# Nanobody substitutions against a DUF465 domain-containing protein

The target is a DUF465 domain-containing protein from Acidobacteriota.

Target sequence: MSYESIKAELLKNDAEFKRLYQEHQDCEGRLESIQEQGNLSADEETQAKAIKLHKLALKDRMESIIRSHSAT

Starting nanobody, numbered sequentially: QVQLVESGGSLVQPGGSLRLSCAASGRTFDVNVMGWFRQAPGKEREFVAAIRRFSGGINYADSAKGRFTLSRDNTKNTVYLQMNSLKPDDTAVYYCAAITLREVGDSFVSVFYWGQGTQVTVSS

All structures and binding effects described here are computed rather than measured, and may be mistaken.

## The contacts around the target's Asp60 and His54

The first round changes the binder's asparagine 32, in CDR1, to glutamine. Asn32 lies against the target's Ala57, Asp60 and Arg61, hydrogen-bonding to the last two. The predicted effect is to weaken binding, so the starting design stands. Gln32 loses Asp60 and bonds to the backbone of Arg61, which suggests that the longer amide cannot serve both partners.

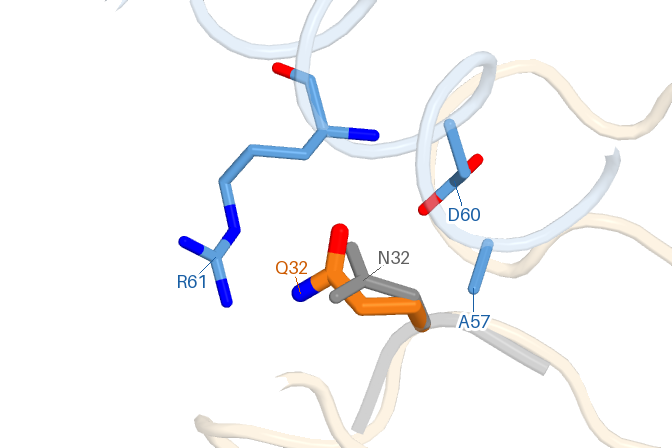
Asparagine 32 to glutamine near the target's Ala57, Asp60 and Arg61, with the old side chain gray, the new one orange and target residues blue. Each close-up shows one of several predicted models, with close polar atoms joined by dashes; the description keeps to bonds found in a majority of the models.

Next, serine 110 in CDR3, which hydrogen-bonds to the target's His54, goes to alanine. With this substitution the modelled complex seems more loosely bound, and serine stays. Ala110 still touches His54 but has no hydroxyl, so the missing bond is the likely cost.

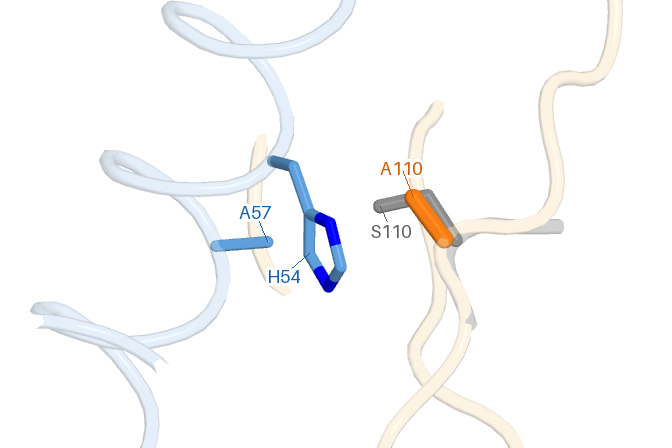
Serine 110 to alanine, with the target's His54 and Ala57.

The third round takes serine 55 in CDR2 to valine. Ser55 rests against the target's Glu63 and bonds through its backbone to Asp60. All told, the variant is predicted to bind more weakly, and it is dropped. Val55 keeps the Glu63 contact but loses the bond; a branched, nonpolar group probably sits poorly between these carboxylates.

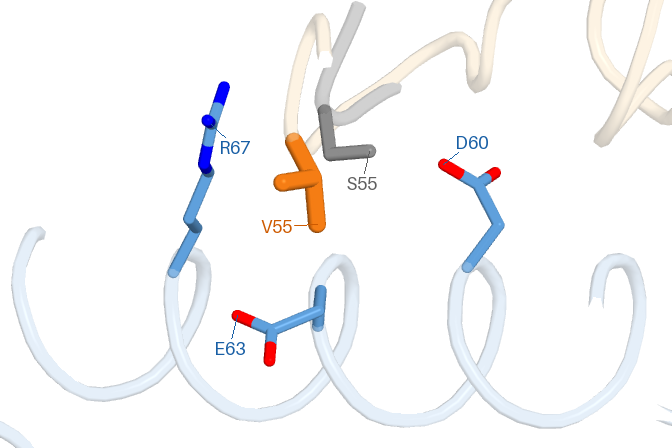
Serine 55 to valine, with the target's Asp60, Glu63 and Arg67.

Round four combines arginine 53 to valine in CDR2 with phenylalanine 112 to tryptophan in CDR3. Arg53 bonds to the target's Asp60 through its backbone, while Phe112 meets Leu53. The binder bearing both is predicted to outperform the starting design and becomes the best design so far. Both contacts persist, the binder's Ser55 adds a side-chain bond to Asp60, and its Glu103 comes near the target's like-charged Glu16. The larger ring may cover Leu53 better, or valine may settle the loop, but neither substitution can be credited alone.

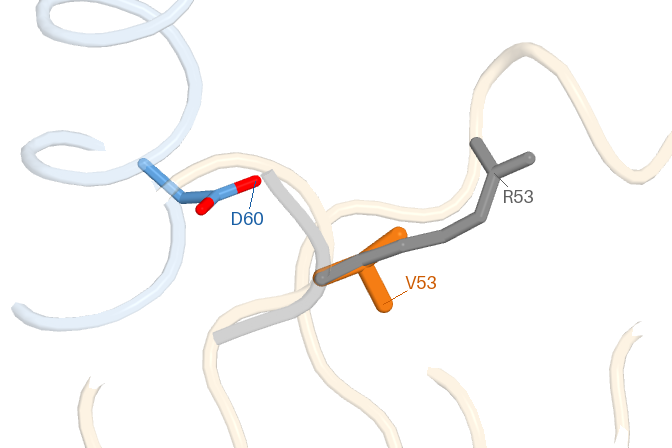
Arginine 53 to valine, with the target's Asp60.

Round five changes arginine 52 in CDR2 to methionine and serine 110 to valine. Arg52 lies along the target's Leu56, Lys59 and Asp60, close to the positive charge of Lys59, and Ser110 bonds to His54. Together they are predicted to weaken binding, and neither is kept. Met52 retains the same neighbors without the charge, whereas Val110 merely touches His54. The binder's Val53 and Phe108 also lose backbone bonds to Asp60 and His54, respectively. The earlier alanine result makes the missing hydroxyl a plausible cause, though methionine may contribute.

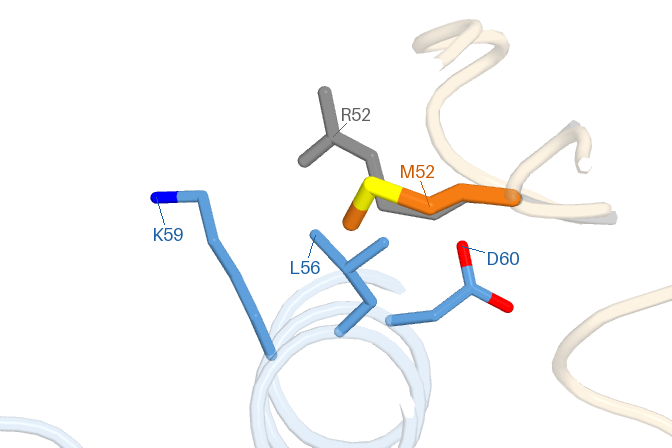
Arginine 52 to methionine, with the target's Leu56, Lys59 and Asp60.

## The CDR3 tip and the rim of the interface

Round six takes aspartate 106 to phenylalanine and phenylalanine 108 to leucine, both in CDR3. Asp106 only grazes the target's Arg19; Phe108 lies against Arg19, Leu20 and Leu58, with backbone bonds to Glu23 and His54. With this pair the computed complex seems less tightly bound, and both are discarded. Leu108 loses Arg19 and the His54 bond, and new backbone bonds from the binder's Gly105 and Phe106 to Arg19 apparently do not compensate.

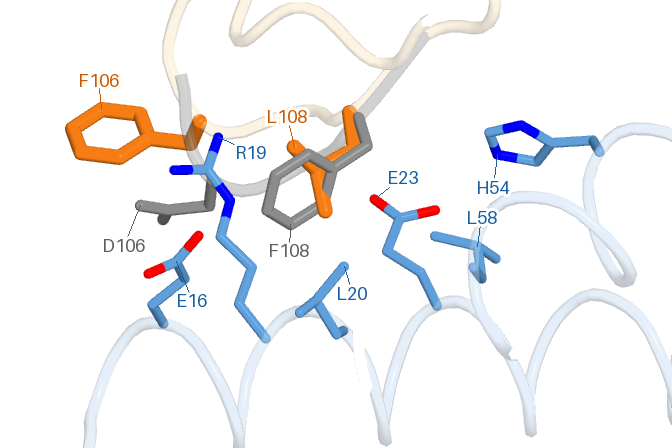
Phenylalanine 108 to leucine and aspartate 106 to phenylalanine, with the target's Arg19, Leu20, Glu23, His54 and Leu58.

In round seven, aspartate 30 in CDR1, now in only slight contact with the target's Arg61, goes to glutamate. All told, the variant is predicted to bind no differently, and it is not adopted. Glu30 remains just as marginal, so the extra reach seems to offer nothing, although some CDR2 contacts shift.

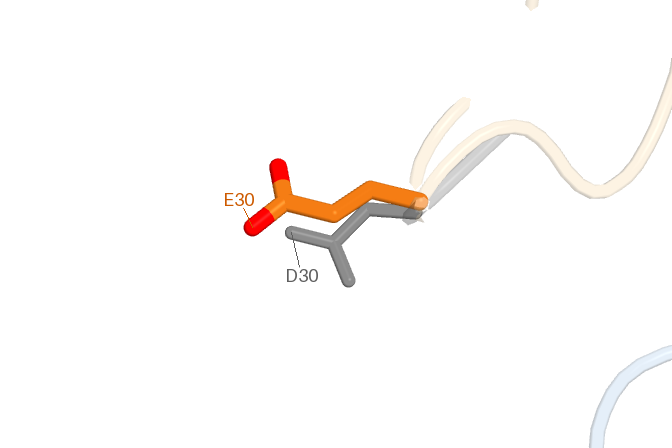
Aspartate 30 to glutamate, with no target residue close enough to be drawn.

Round eight pairs phenylalanine 29 to serine in CDR1 with serine 107 to glycine in CDR3. Phe29 has no lasting target contact, and Ser107 brushes the target's Glu23. The binder bearing them is expected to perform like the best design so far, which is retained. Ser29 stays clear of the target and Gly107 still skims Glu23, suggesting that neither side chain contributes much.

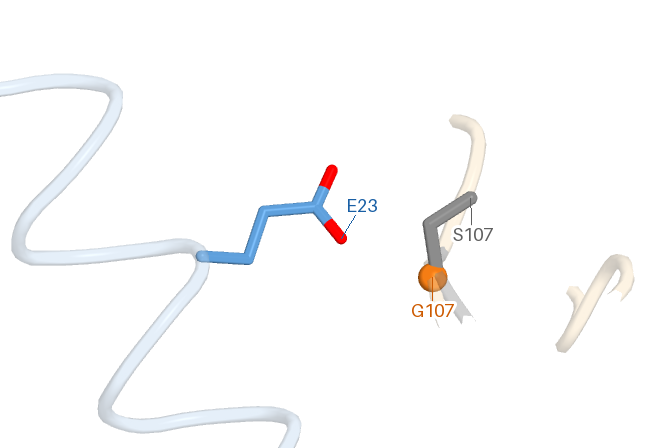
Serine 107 to glycine, with the target's Glu23.

The ninth round changes asparagine 59 in CDR2 to aspartate and serine 107 to leucine. Asn59 rests on the target's Leu56, while Ser107 is at the edge of Glu23. In the prediction these substitutions leave binding about as it is, and they are set aside. Asp59 nearly loses Leu56 as Leu107 settles against Glu23. The effects may cancel, or both may be small.

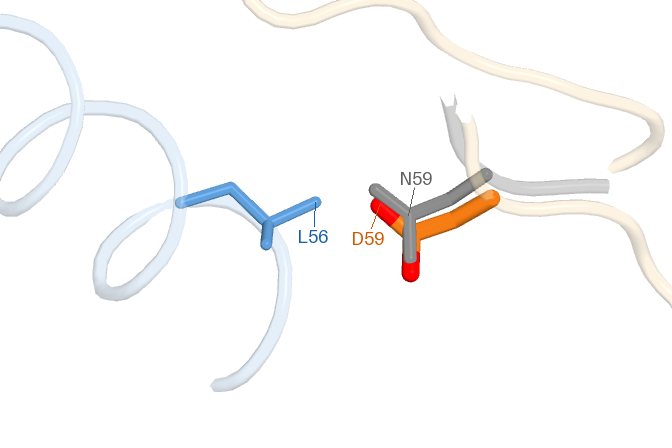
Asparagine 59 to aspartate, with the target's Leu56.

Round ten makes phenylalanine 108 to leucine on its own, replacing the ring that meets the target's Arg19, Leu20 and Leu58. With leucine the modelled complex seems more loosely bound, so phenylalanine stays. Leu108 reaches those residues and Glu23, but loses its backbone bond to Glu23, and the binder's Val53 loses its bond to Asp60. The broad ring probably fills this patch between helical segments better, which could also explain round six.

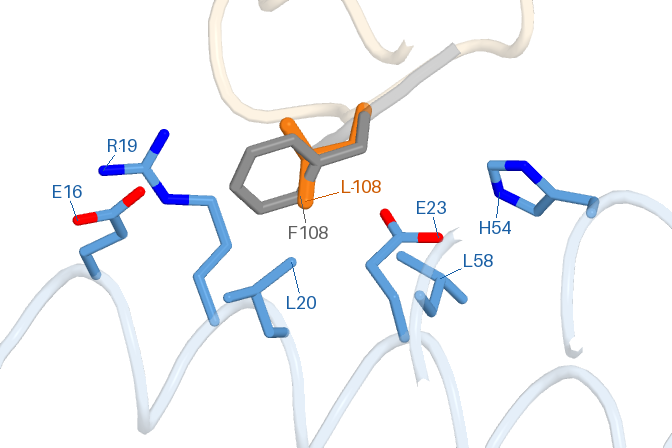
Phenylalanine 108 to leucine, with the target's Arg19, Leu20, Glu23, His54 and Leu58.

## CDR2 along the target's Asp60 to Arg67

Round eleven takes phenylalanine 54 in CDR2 to threonine. Phe54 touches the target's Asp60 and Ser64 and makes a backbone bond to Asp60. All told, the variant is predicted to bind more strongly, and it becomes the best design so far. Thr54 adds a side-chain bond to Asp60 and a backbone bond to Arg67, and lies against Glu63, Ser64 and Arg67. The binder's Ser55 trades its Asp60 bonds for one to Glu63. A small hydroxyl-bearing residue seems to suit this polar surface better than a ring.

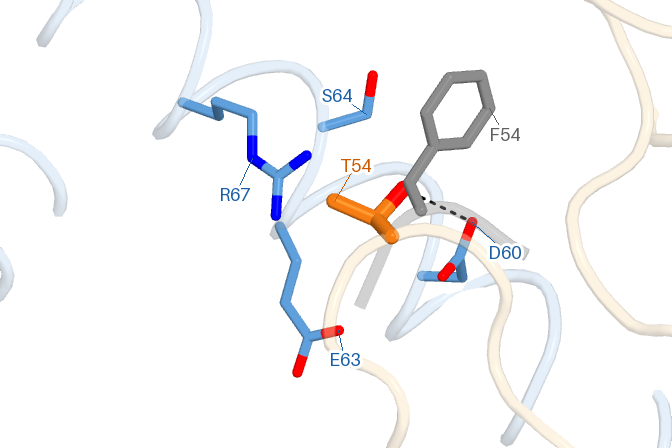
Phenylalanine 54 to threonine, with the target's Asp60, Glu63, Ser64 and Arg67.

Round twelve changes valine 31 in CDR1 and threonine 54 each to isoleucine. Val31 scarcely reaches the target's Asp60, while Thr54 bonds to Asp60 and Arg67. The binder bearing both is predicted to underperform the best design so far and is dropped. Ile31 stays peripheral; Ile54 keeps the backbone bonds but cannot make the side-chain one. The target's Glu63 also loses a salt bridge to the binder's Arg52 and its bond to Ser55. Position 54 is the likelier cause, though it is not isolated.

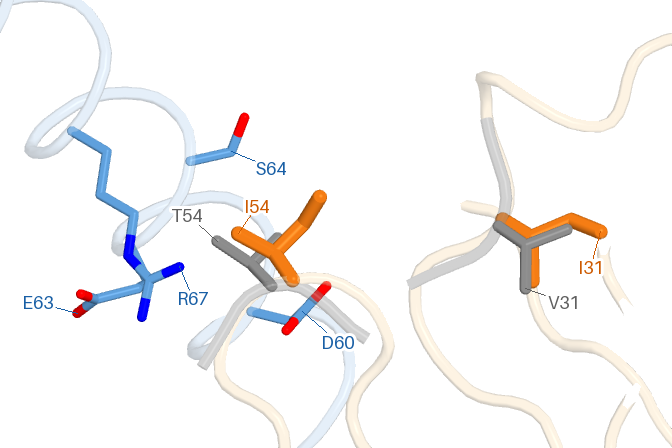
Threonine 54 to isoleucine and valine 31 to isoleucine, with the target's Asp60, Glu63, Ser64 and Arg67.

## CDR3 and CDR2 across the target's helices

Round thirteen combines glutamate 103 to proline with serine 107 to glycine, both in CDR3. Glu103 forms a salt bridge with the target's Arg19 but lies near Glu16, and Ser107 grazes Glu23. The pair is predicted to leave binding much as it is and is not carried forward. Pro103 makes no lasting contact, and Gly107 remains marginal. Losing an attraction and a repulsion together may roughly balance.

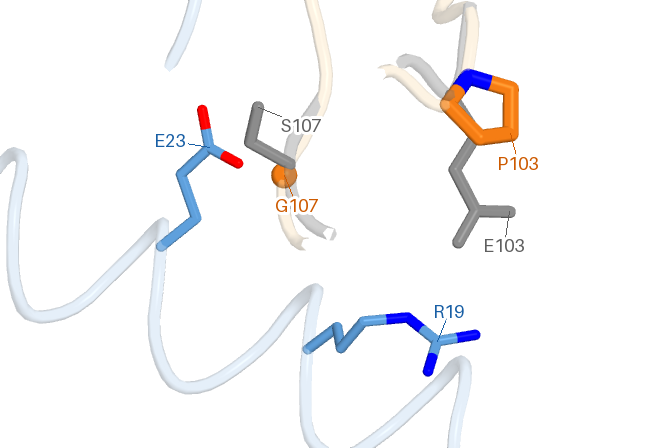
Glutamate 103 to proline and serine 107 to glycine, with the target's Arg19 and Glu23.

In round fourteen, leucine 101 in CDR3, nestled against the target's Ala57, Leu58 and Arg61, goes to phenylalanine. With this substitution the computed complex seems far more loosely bound, and leucine stays. The variant cannot be placed reliably on the target, so its contacts are unknown. The rigid ring may be too large for the space.

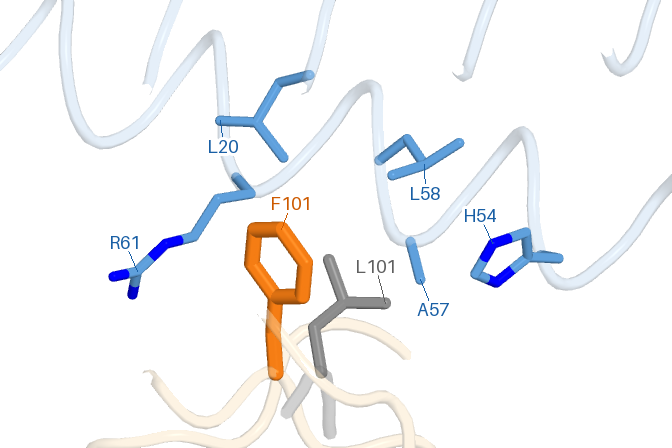
Leucine 101 to phenylalanine, laid onto the earlier design's pose, with the target's Leu20, His54, Ala57, Leu58 and Arg61.

Round fifteen changes serine 55 to isoleucine and serine 110 to lysine. These serines hydrogen-bond to the target's Glu63 and His54, respectively. All told, the variant is predicted to bind far more weakly, and it is discarded. No dependable binding geometry emerges. Both substitutions replace a hydroxyl with bulk at positions already shown to be sensitive, so either could be responsible.

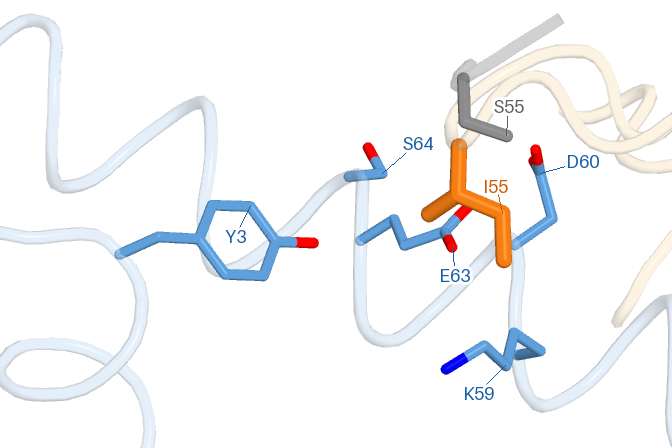
Serine 55 to isoleucine, laid onto the earlier design's pose, with the target's Lys59, Asp60, Glu63 and Ser64.

Round sixteen takes aspartate 106, on the fringe of the target's Arg19, to serine. The binder bearing it is expected to perform like the best design so far, which stays in place. Ser106 is equally peripheral, so the negative charge appears to matter little.

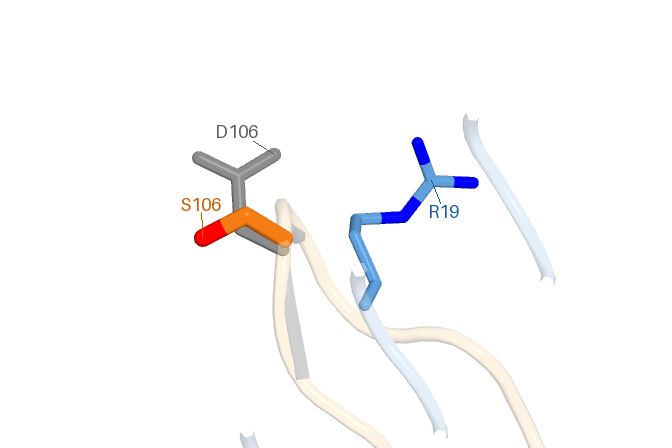
Aspartate 106 to serine, with the target's Arg19.

## CDR2 facing the target's Leu56 and Lys59

Round seventeen changes arginine 52 to tryptophan. Arg52 runs along the target's Leu56, Lys59 and Asp60, forming a salt bridge with Glu63 while lying near the like charge of Lys59. The predicted effect is to weaken binding greatly, so the substitution is dropped. Trp52 contacts the target's Leu53 and Leu56 instead, while the binder's framework residues Phe37 and Phe47 lose Leu53 and its Ser55 loses the Glu63 bond. The bulky ring probably wedges these surfaces apart.

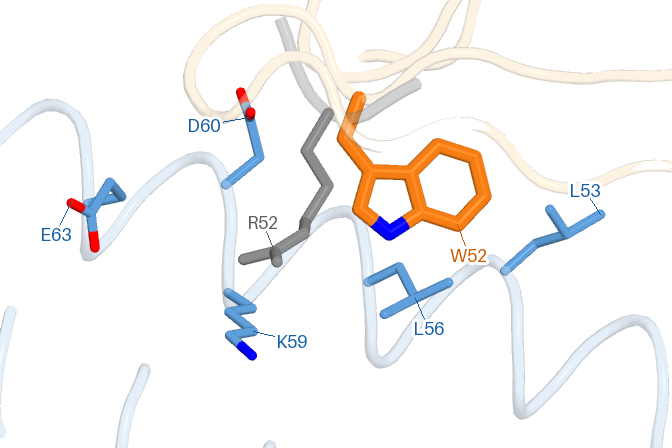
Arginine 52 to tryptophan, with the target's Leu53, Leu56, Lys59, Asp60 and Glu63.

Round eighteen changes arginine 52 to glycine, removing the side chain that spans the target's Leu56 to Glu63. With glycine the modelled complex seems more tightly bound, and the substitution is kept. Gly52 hardly meets Leu56 and Asp60, but the binder's Ser55 regains its backbone and side-chain bonds to Asp60. Its bond to Glu63 goes, as do the binder's Thr54 side-chain bond and Asn59 contact. Extra room or flexibility probably lets the loop settle. Relief of repulsion from Lys59 may help, although uncharged tryptophan and methionine (the latter in a pair) bring no predicted gain.

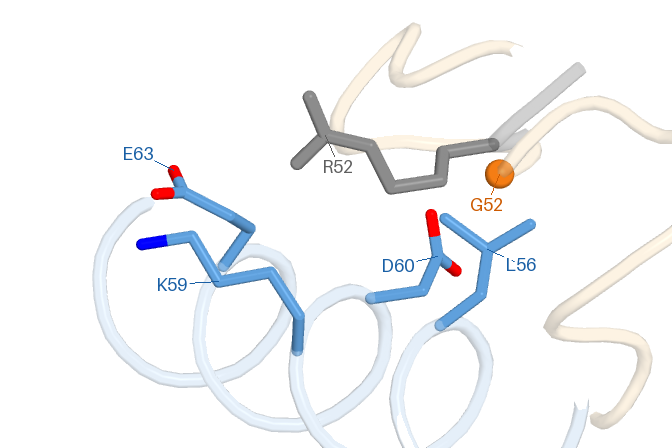
Arginine 52 to glycine, with the target's Leu56, Lys59, Asp60 and Glu63.

## What the target wants from a binder

The best design overall carries arginine 52 to glycine, arginine 53 to valine, phenylalanine 54 to threonine and phenylalanine 112 to tryptophan. It is predicted to bind far better than the starting design, with a confidently modelled interface.

Final sequence: QVQLVESGGSLVQPGGSLRLSCAASGRTFDVNVMGWFRQAPGKEREFVAAIGVTSGGINYADSAKGRFTLSRDNTKNTVYLQMNSLKPDDTAVYYCAAITLREVGDSFVSVWYWGQGTQVTVSS

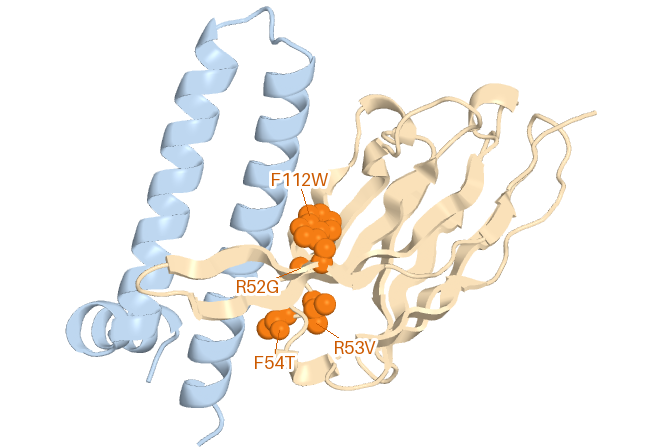
The whole final complex, with the target pale blue, the binder pale orange and the side chains that differ from the start as orange spheres.

The predictions favor compact polar residues around the target's Asp60. The binder's Asn32 bonds to Asp60 and Arg61, while the backbone of Val53, Thr54 and Ser55 gathers around Asp60, helped by the Ser55 hydroxyl and by glycine at position 52. Ser110 supplies a small hydrogen-bonding partner for the target's His54.

The nonpolar surface calls for closely fitted side chains. The binder's Phe37, Phe47 and Trp112 cover the target's Leu53, and its Val33 meets Leu56 and Ala57. Leucine is favored at binder position 101, against the target's Ala57, Leu58 and Arg61, and phenylalanine at 108, against Leu20 and Leu58.

The predictions argue against large rings at binder positions 52 and 101, a longer amide at 32, leucine at 108, nonpolar residues at 54 and loss of either serine at 55 or 110. Positions 29, 30, 59, 103, 106 and 107 appear tolerant, but the substitutions tried there bring no predicted gain.